Interviewer: The target is Calmodulin-2 from commelinids: MADQLTDEQIAEFKEAFSLFDKDGDGCITTKELGTVMRSLGQNPTEAELQDMINEVDADGNGTIDFPEFLNLMAKKMKDTDSEEELKEAFRVFDKDQNGFISAAELRHVMTNLGEKLTDEEVDEMIREADVDGDGQINYEEFVKVMMAK

The starting antibody Fv, with VH and VL each numbered sequentially, is: VH: DVQLQESGPSLVKPSQTLSLTCSVTGDSITRKSFSWIRKFPGNRLEYMGYVKHNGSTGYNPSLKSRISITRDTSKNQYYLDLNSVTTEDTATYYCANKSPWYWGQGTLVTVSA VL: DIVLTQSPATLSVTPGNSVSLSCRASQSYENIIHWYQQKSHESPRLLIKYADTLNSGIPSRFRGRGRGTRFRLSINSVETEDFGMYFCQQEGLDTTTFGGGTKLEIK

The predicted pose of the binder on its target:
Amino acid sequence: MADQLTDEQIAEFKEAFSLFDKDGDGCITTKELGTVMRSLGQNPTEAELQDMINEVDADGNGTIDFPEFLNLMAKKMKDTDSEEELKEAFRVFDKDQNGFISAAELRHVMTNLGEKLTDEEVDEMIREADVDGDGQINYEEFVKVMMAK
Amino acid sequence: DVQLQESGPSLVKPSQTLSLTCSVTGDSITRKSFSWIRKFPGNRLEYMGYVKHNGSTGYNPSLKSRISITRDTSKNQYYLDLNSVTTEDTATYYCANKSPWYWGQGTLVTVSA
Amino acid sequence: DIVLTQSPATLSVTPGNSVSLSCRASQSYENIIHWYQQKSHESPRLLIKYADTLNSGIPSRFRGRGRGTRFRLSINSVETEDFGMYFCQQEGLDTTTFGGGTKLEIK
């Protein structure tokens, strides 16, 4: 099952969706998806919008009904929650609160949180993240790259 | 105004295929999604399935082995085929949009020997 | 699969009185509920969309309410043209389910 939305979120999403349902048939165009999301305070990237459209309308020439819209929004909200959970886990080790931790600390978090990545995948990501070789990794950027996958 | 009109036989014999047509005017089946619903004697409604603007379909699991929804975009029509009918398939058949917020007039199909 | 349980099955009312029809969903979350009226020999007519939004052209004596799993349709001061069948419907991602209906009839 997709993650559950609260009744309050559904009411908010219904109101926004209805403003763009110009034909009164329960649908919006796929071209309107980004505009509806922005009216709800979301800021999807062009790549994110294309992925969402592909999920419900691969050729992008059609419409989205409200259940499809809710499902797309629920998945978007879940991905945001997962990103924040990882950042919080890393932040425990950022005692200076400067946005950086050591490569050893980052590996420790990745290994202990039971992420689905293999040790080799983690090692490669750490090597890429420590581009200047100073042993300090911007974990918020690391999480963004990891979650974009 | 969008209008939906069902057409097809009013009598079908058991074991045959029930075939219905929905003619759509006032909008395009390549832009919008449409559905078939039926109402049994006794006033029970059943959503049978839909066809989206891109041609993809979804079917009620109870009918999935017997139902096919197809379309002809050049005629702006979509179709219902229900295979291997029995007397339990006697119902009024409606075409509608996918939601389904607006409906055709309905056509009664009787399945009888 | 979601089941919508409508009650009562039949509701007898004298014109001028008010009624409330019940629809209960088996799914505990994300229920998108619409209400329809169907009179004899007519197609269903959308009354209420999204549980509580009156459809265009529908008299204001109809009111929908509900959240979660419990939904109601109210008709204030029932008129003679209101007698007929009433259905709730849950609009799902790949499936749509109708309730069993409530017959509103003259007492």
């Amino acid at each position: 099952m997709a993650d559950q939305l609260t009744d309050e979120q559904i009411a908010e999403f219904k109101e926004a969706f209805s403003l763009f349902d110009k034909d009164g048939d329960g649908c919006i165009t796929t071209k309107e998806l980004g505009t509806v999301m922005r009216s709800l305070g979301q800021n999807p990237t062009e790549a994110e919008l294309q992925d969402m459209i592909n999920e419900v309308d691969a050729d992008g020439n059609g419409t989205i009904d409200f259940p499809e819209f809710l499902n797309l929004m629920a998945k978007k909200m879940k991905d945001t929650d997962s990103e924040e959970e990882l950042k919080e886990a890393f932040r425990v080790f950022d005692k200076d609160q400067n946005g950086f931790i050591s490569a050893a600390e980052l590996r420790h978090v990745m290994t202990n949180l039971g992420e689905k990545l293999t040790d080799e995948e983690v090692d490669e990501m750490i090597r890429e993240a420590d581009v200047d070789g100073d042993g300090q990794i911007n974990y918020e950027e690391f999480v963004k790259v990891m979650m974009a996958k | 105004d969008v209008q939906l009109q069902e057409s097809g036989p009013s009598l079908v014999k058991p074991s045959q295929t029930l075939s219905l047509t929905c003619s759509v005017t006032g909008d395009s089946i390549t832009r919008k999604s449409f559905s078939w619903i039926r109402k049994f004697p006794g006033n029970r409604l059943e959503y049978m399935g839909y066809v989206k603007h891109n041609g993809s379909t979804g079917y009620n699991p109870s009918l999935k082995s017997r139902i096919s929804i197809t379309r002809d975009t050049s005629k702006n029509q979509y179709y219902l085929d229900l295979n291997s009918v029995t007397t339990e398939d006697t119902a009024t058949y409606y075409c509608a949009n996918k939601s389904p917020w607006y409906w055709g007039q309905g056509t009664l199909v009787t399945v009888s020997a | 699969d979601i089941v919508l349980t409508q009650s009562p099955a039949t509701l007898s009312v004298t014109p001028g009185n008010s009624v409330s029809l019940s629809c209960r969903a088996s799914q505990s979350y994300e229920n998108i509920i619409h209400w329809y009226q169907q009179k004899s020999h007519e197609s269903p007519r959308l009354l209420i969309k999204y549980a509580d939004t009156l459809n265009s052209g529908i008299p204001s004596r109809f009111r929908g309410r509900g959240r979660g799993t419990r939904f109601r349709l109210s008709i204030n001061s029932v008129e003679t043209e209101d007698f007929g069948m009433y259905f709730c419907q849950q609009e799902g991602l790949d499936t749509t389910t109708f309730g069993g209906g409530t017959k509103l009839e003259i007492k």

Designer: Every structure and binding outcome here comes from computation rather than measurement.

Interviewer: What does VL Y29Q+L93F do?

Designer: It gives a poorer predicted binder than the starting design, which remains the parent. VL Y29 normally rests against target Q4, and VL L93 against target P67, E68 and N71. The mutant cannot be placed reliably on the target, so its contacts are unknown, and either mutation could be responsible.

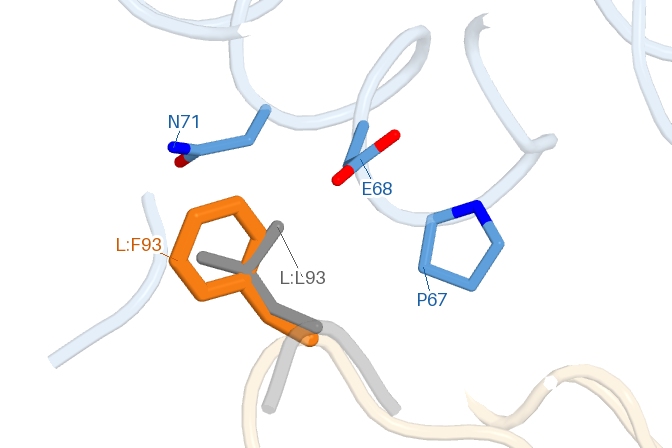
VL L93F, with the old side chain in gray, the new one in orange, and target P67, E68 and N71 in blue. In every panel, a dashed line is a polar contact in that particular model; the text counts only contacts that most of the models share.

Interviewer: How about VL G92Q, in CDR-L3?

Designer: It ranks lower. Glutamine, like glycine, only grazes target P67. Elsewhere, VL L93 loses contact with target N71, and VH S99 loses its hydrogen bond to the backbone of target D25. Adding a side chain may shift the loop and the way the antibody sits.

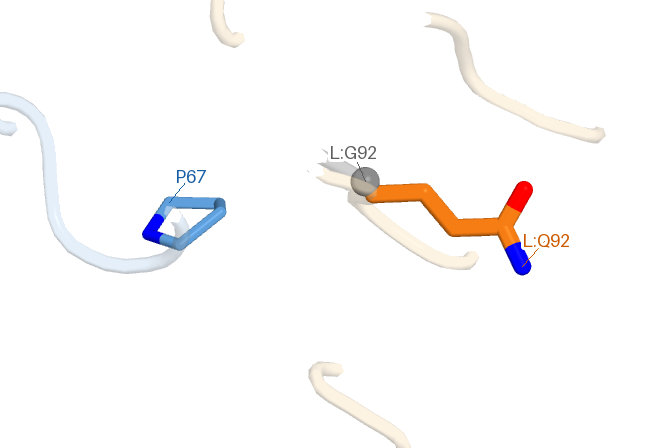
VL G92Q beside target P67.

Interviewer: And VH N54S, in CDR-H2?

Designer: The ranking is essentially unchanged, so the parent stays. Neither asparagine nor serine keeps a lasting contact with the target, which probably explains the indifference.

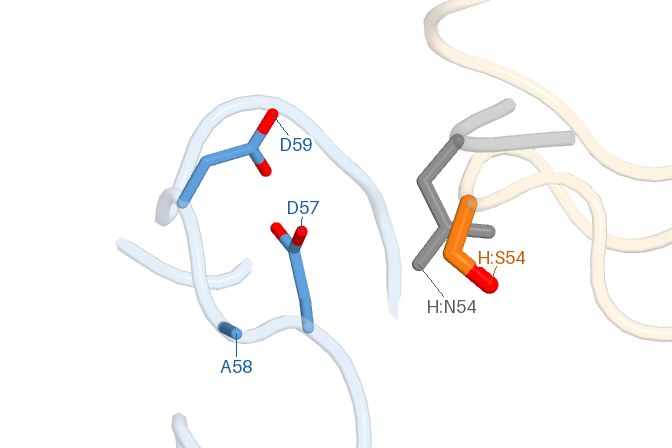
VH N54S with target D57, A58 and D59.

Interviewer: What happens with VH N54T + VL Y50D?

Designer: A large predicted loss, with no dependable model of the complex. VL Y50, in CDR-L2, lies against target K14 and F66, and aspartate lacks a ring to cover those side chains. Since VH position 54 tolerates serine, I suspect the missing tyrosine, though this pair cannot establish that.

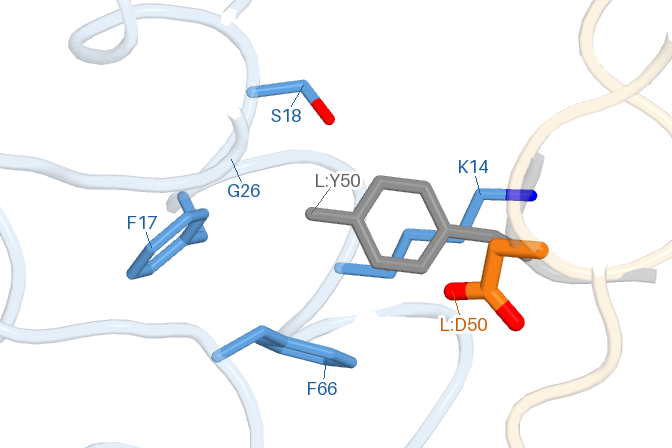
VL Y50D with target K14, F17, S18, G26 and F66.

Interviewer: How does VH K52R + VL G92P fare?

Designer: It ranks far lower, and its placement is uncertain. In the parent, VH K52 forms a salt bridge with target E68 and a hydrogen bond to the backbone of target V56. Arginine keeps the charge but changes the shape, while proline restricts the backbone near target P67. Either might spoil the fit.

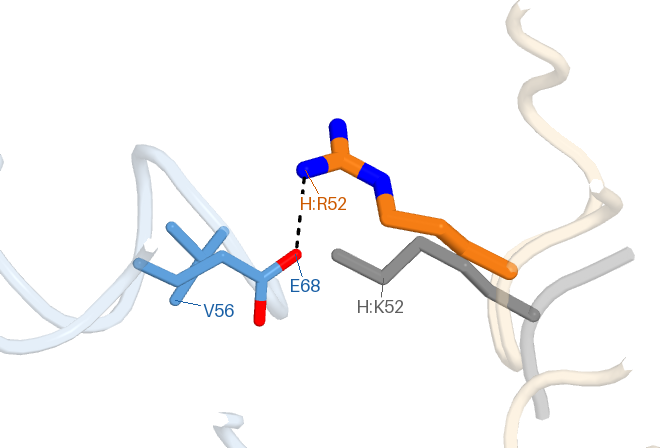
VH K52R with target V56 and E68.

Interviewer: What about VL Y50R+G92D?

Designer: That is a much poorer predicted binder, without a trustworthy bound structure. It removes the ring lying against target K14 and F66, and arginine might repel that lysine. Aspartate also replaces the glycine near target P67, so the cause stays open.

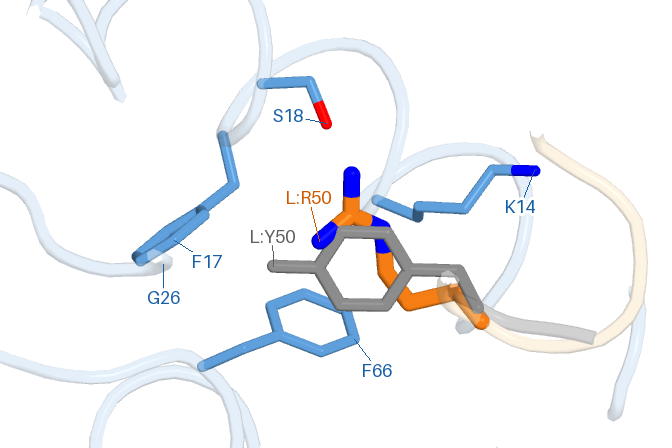
VL Y50R, overlaid on the parent's pose, with target K14, F17, S18, G26 and F66.

Interviewer: And VL D52Q+E91H?

Designer: This mutant ranks below the parent. VL E91 sits near the similarly charged target D65, whereas histidine hydrogen-bonds to it and keeps contact with target P67. But VL D52Q gives up a salt bridge to target K14. That cost may outweigh the new bond, or the histidine may itself fit poorly.

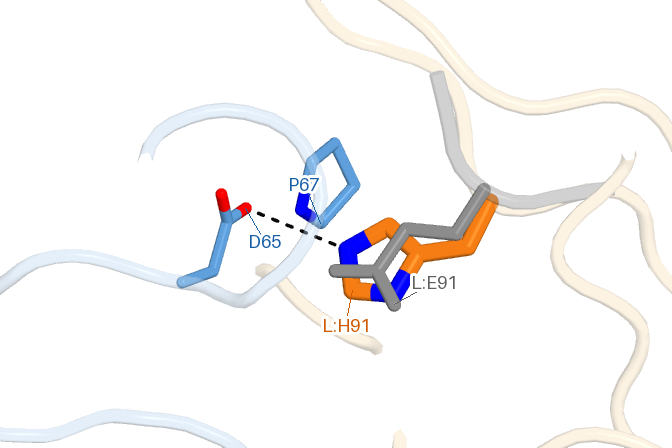
VL E91H with target D65 and P67.

Interviewer: What comes of VH S33G + VL L93H?

Designer: The predicted loss is large, and no reliable arrangement emerges. VH S33 has no persistent target contact, but glycine could loosen CDR-H1. Histidine may also suit the helical patch at target P67, E68 and N71 less well than leucine does.

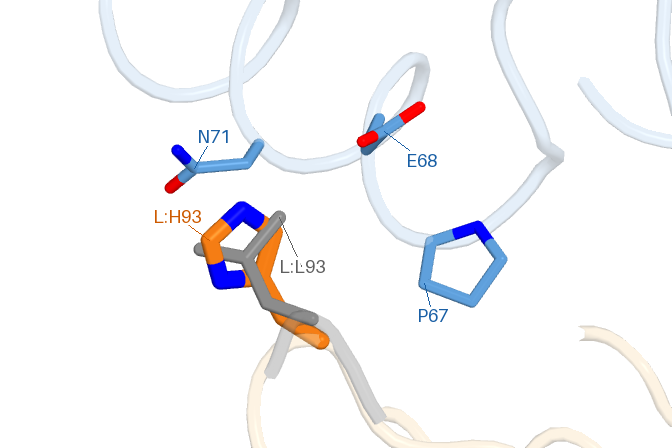
VL L93H with target P67, E68 and N71.

Interviewer: What does VL E91Y do on its own?

Designer: It makes a poorer predicted binder. Tyrosine removes the negative charge near target D65, hydrogen-bonds to that residue and still touches target P67. Those contacts look favorable and don't explain the result. Perhaps a ring is awkward here, which would also fit the histidine mutant.

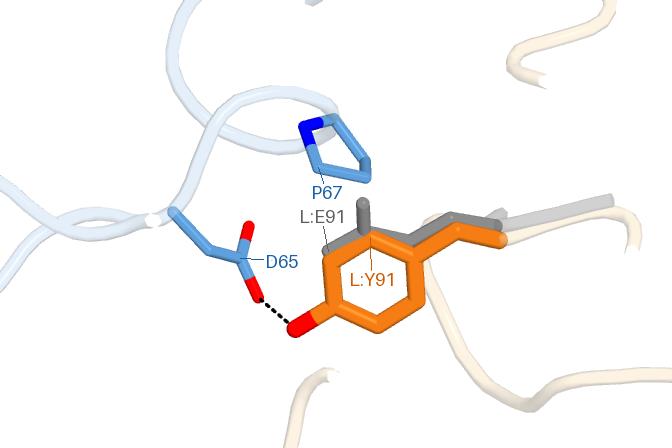
VL E91Y with target D65 and P67.

Interviewer: And VH R31N, in CDR-H1?

Designer: It ranks higher and becomes the parent. Arginine only brushes target G62 and T63, while asparagine settles against target N61. VH H53 gains a hydrogen bond to target D59, although VH K32 loses contact with target T63. The shorter side chain may let this acidic target loop sit more comfortably.

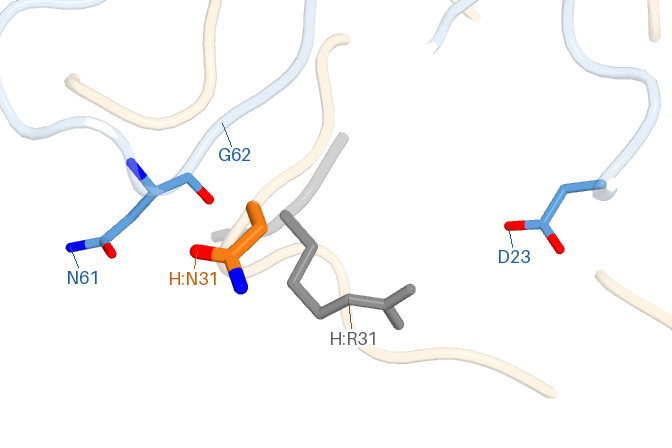
VH R31N with target D23, N61 and G62.

Interviewer: From that parent, what about VH K52L+S99G?

Designer: It ranks much lower, and its contacts cannot be assigned with confidence. Leucine cannot keep the salt bridge from VH K52 to target E68. Glycine may unsettle CDR-H3, where VH S99 hydrogen-bonds to the backbone of target D25. The two effects cannot be separated.

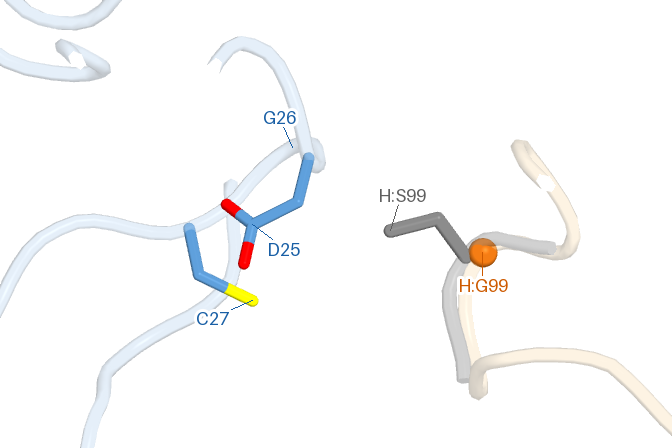
VH S99G with target D25, G26 and C27.

Interviewer: How does VH S33Q+S99Y compare?

Designer: It is a far poorer predicted binder, with no settled position on the target. In the parent, VH S33 skims target T63 and VH S99 bonds to the backbone of target D25. Both replacements are bigger, so crowding is plausible, though it would not explain the previous mutant with glycine.

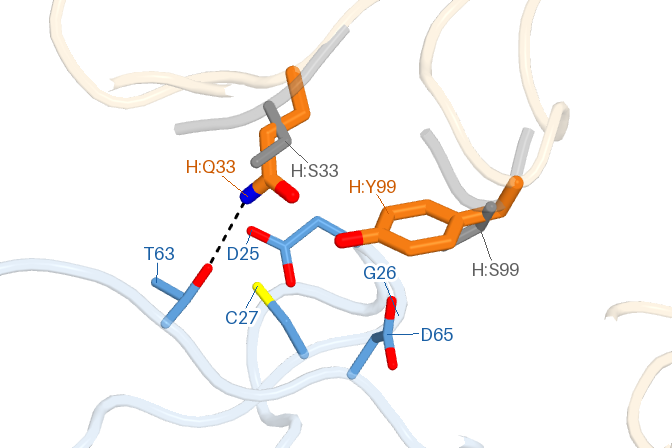
VH S33Q+S99Y with target D25, G26, C27, T63 and D65.

Interviewer: What about VH Y102F + VL T53D?

Designer: A predicted gain, and both mutations carry forward. VH F102 touches target G24 as well as D25, which the tyrosine already reaches. VL D53 replaces a hydrogen bond to target K14 with a salt bridge, joining VL D52 at that lysine. VH H53 also gains packing against target D59 and N61. Better charge pairing, a snugger ring or both could account for it.

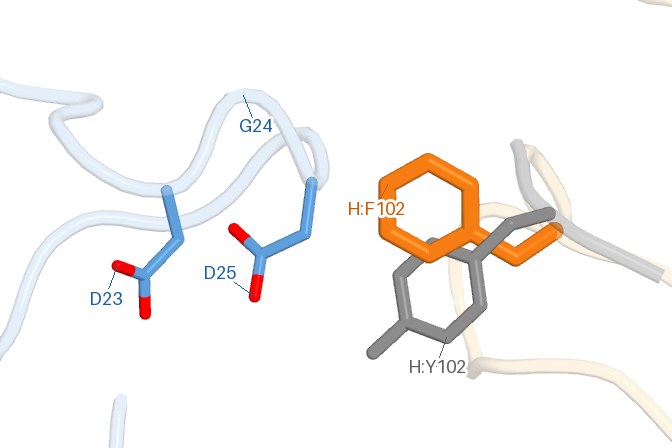
VH Y102F with target D23, G24 and D25.

Interviewer: And VH K32R+F102V?

Designer: This ranks far below the new parent. Arginine keeps the salt bridge to target D23 and adds one to D25, but valine loses the ring's contacts with target G24 and D25. VH N31 also slips off target N61. Lost packing may outweigh the added charge pairing, although neither mutation is seen alone.

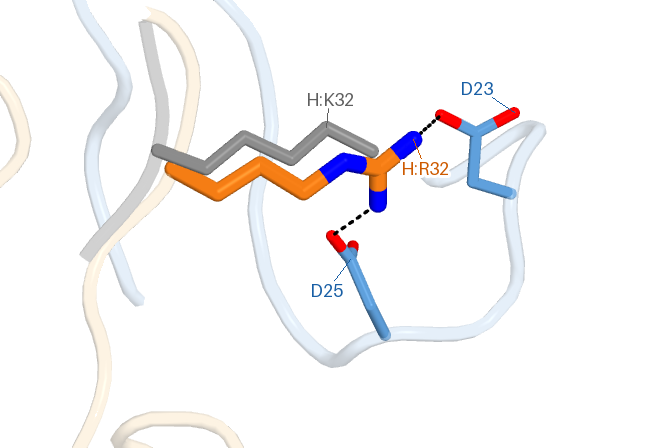
VH K32R with target D23 and D25.

Interviewer: What does VH N31R+W101F give?

Designer: A predicted loss. The restored arginine trades contact with target N61 for a backbone hydrogen bond with target T63, and VH H53 loses its bond to target D59. That fits the earlier preference for asparagine. Phenylalanine may contribute too, since it covers target D25 and G26 but, unlike tryptophan, misses G24.

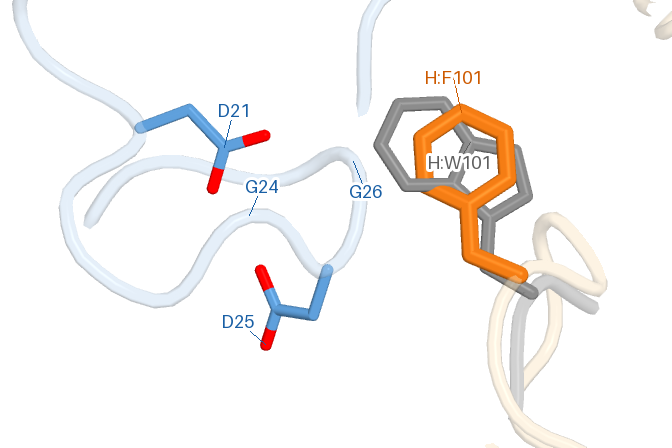
VH W101F with target D21, G24, D25 and G26.

Interviewer: How about VL E30L+E91Q?

Designer: It is a better predicted binder, and both mutations are kept. VL L30 retains contact with target I10 and reaches target L70, a nonpolar pairing that suits leucine. The glutamate's hydrogen bond to the backbone of target L5 goes, but VL Y29 now makes one. VL Q91 stays against target P67 without putting a negative charge beside target D65. Either mutation, or both, may be helping.

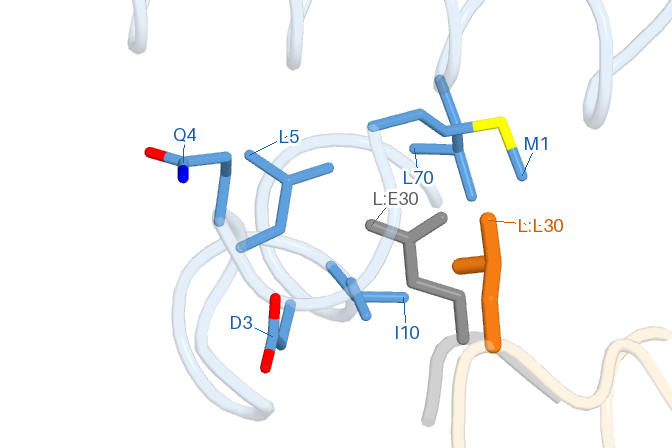
VL E30L with target M1, D3, Q4, L5, I10 and L70.

Interviewer: Which design is best overall?

Designer: The one carrying VH R31N+Y102F and VL E30L+T53D+E91Q. It ranks far above the start and has a confidently modelled interface: VH: DVQLQESGPSLVKPSQTLSLTCSVTGDSITNKSFSWIRKFPGNRLEYMGYVKHNGSTGYNPSLKSRISITRDTSKNQYYLDLNSVTTEDTATYYCANKSPWFWGQGTLVTVSA VL: DIVLTQSPATLSVTPGNSVSLSCRASQSYLNIIHWYQQKSHESPRLLIKYADDLNSGIPSRFRGRGRGTRFRLSINSVETEDFGMYFCQQQGLDTTTFGGGTKLEIK

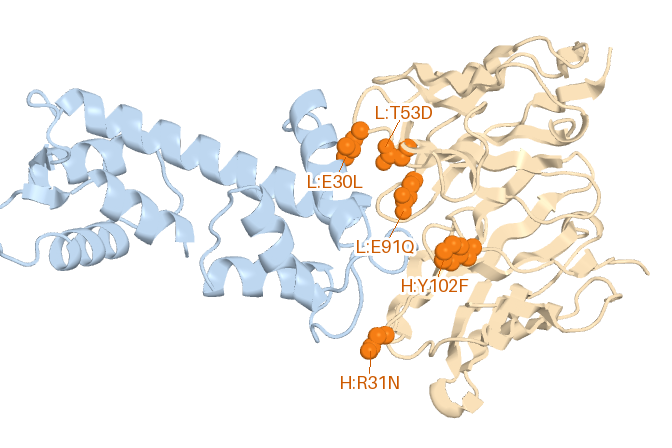
The whole final complex, with the target in pale blue, the binder in pale orange and the side chains that differ from the start as orange spheres.

Interviewer: What does this target want from a binder?

Designer: The predictions favor charges matched locally. VH K32, K52 and K98 meet target D23, E68 and D65 respectively, and VL R67 meets target D7. Acidic VL D52 and D53 pair with target K14.

At the target's loops, they favor aromatic VH W101 and F102 over the stretch around target D25, with VH N97 and S99 hydrogen-bonding to its backbone. Polar VH N31 and H53 suit the loop around target D59 and N61.

On the target's helices, they favor aliphatic side chains at VL positions 30, 32 and 93, the VL Y50 ring against target K14 and F66, and neutral VL Q91 beside target P67.

They argue against tyrosine at VL 91 and against replacing VL G92. Shrinking the CDR-H3 rings or replacing VH K52, VH S99, VL Y50 or VL L93 also looks risky, though that evidence comes only from paired mutations. An extra hydrogen bond or salt bridge does not ensure a predicted gain, so the surrounding packing is worth preserving.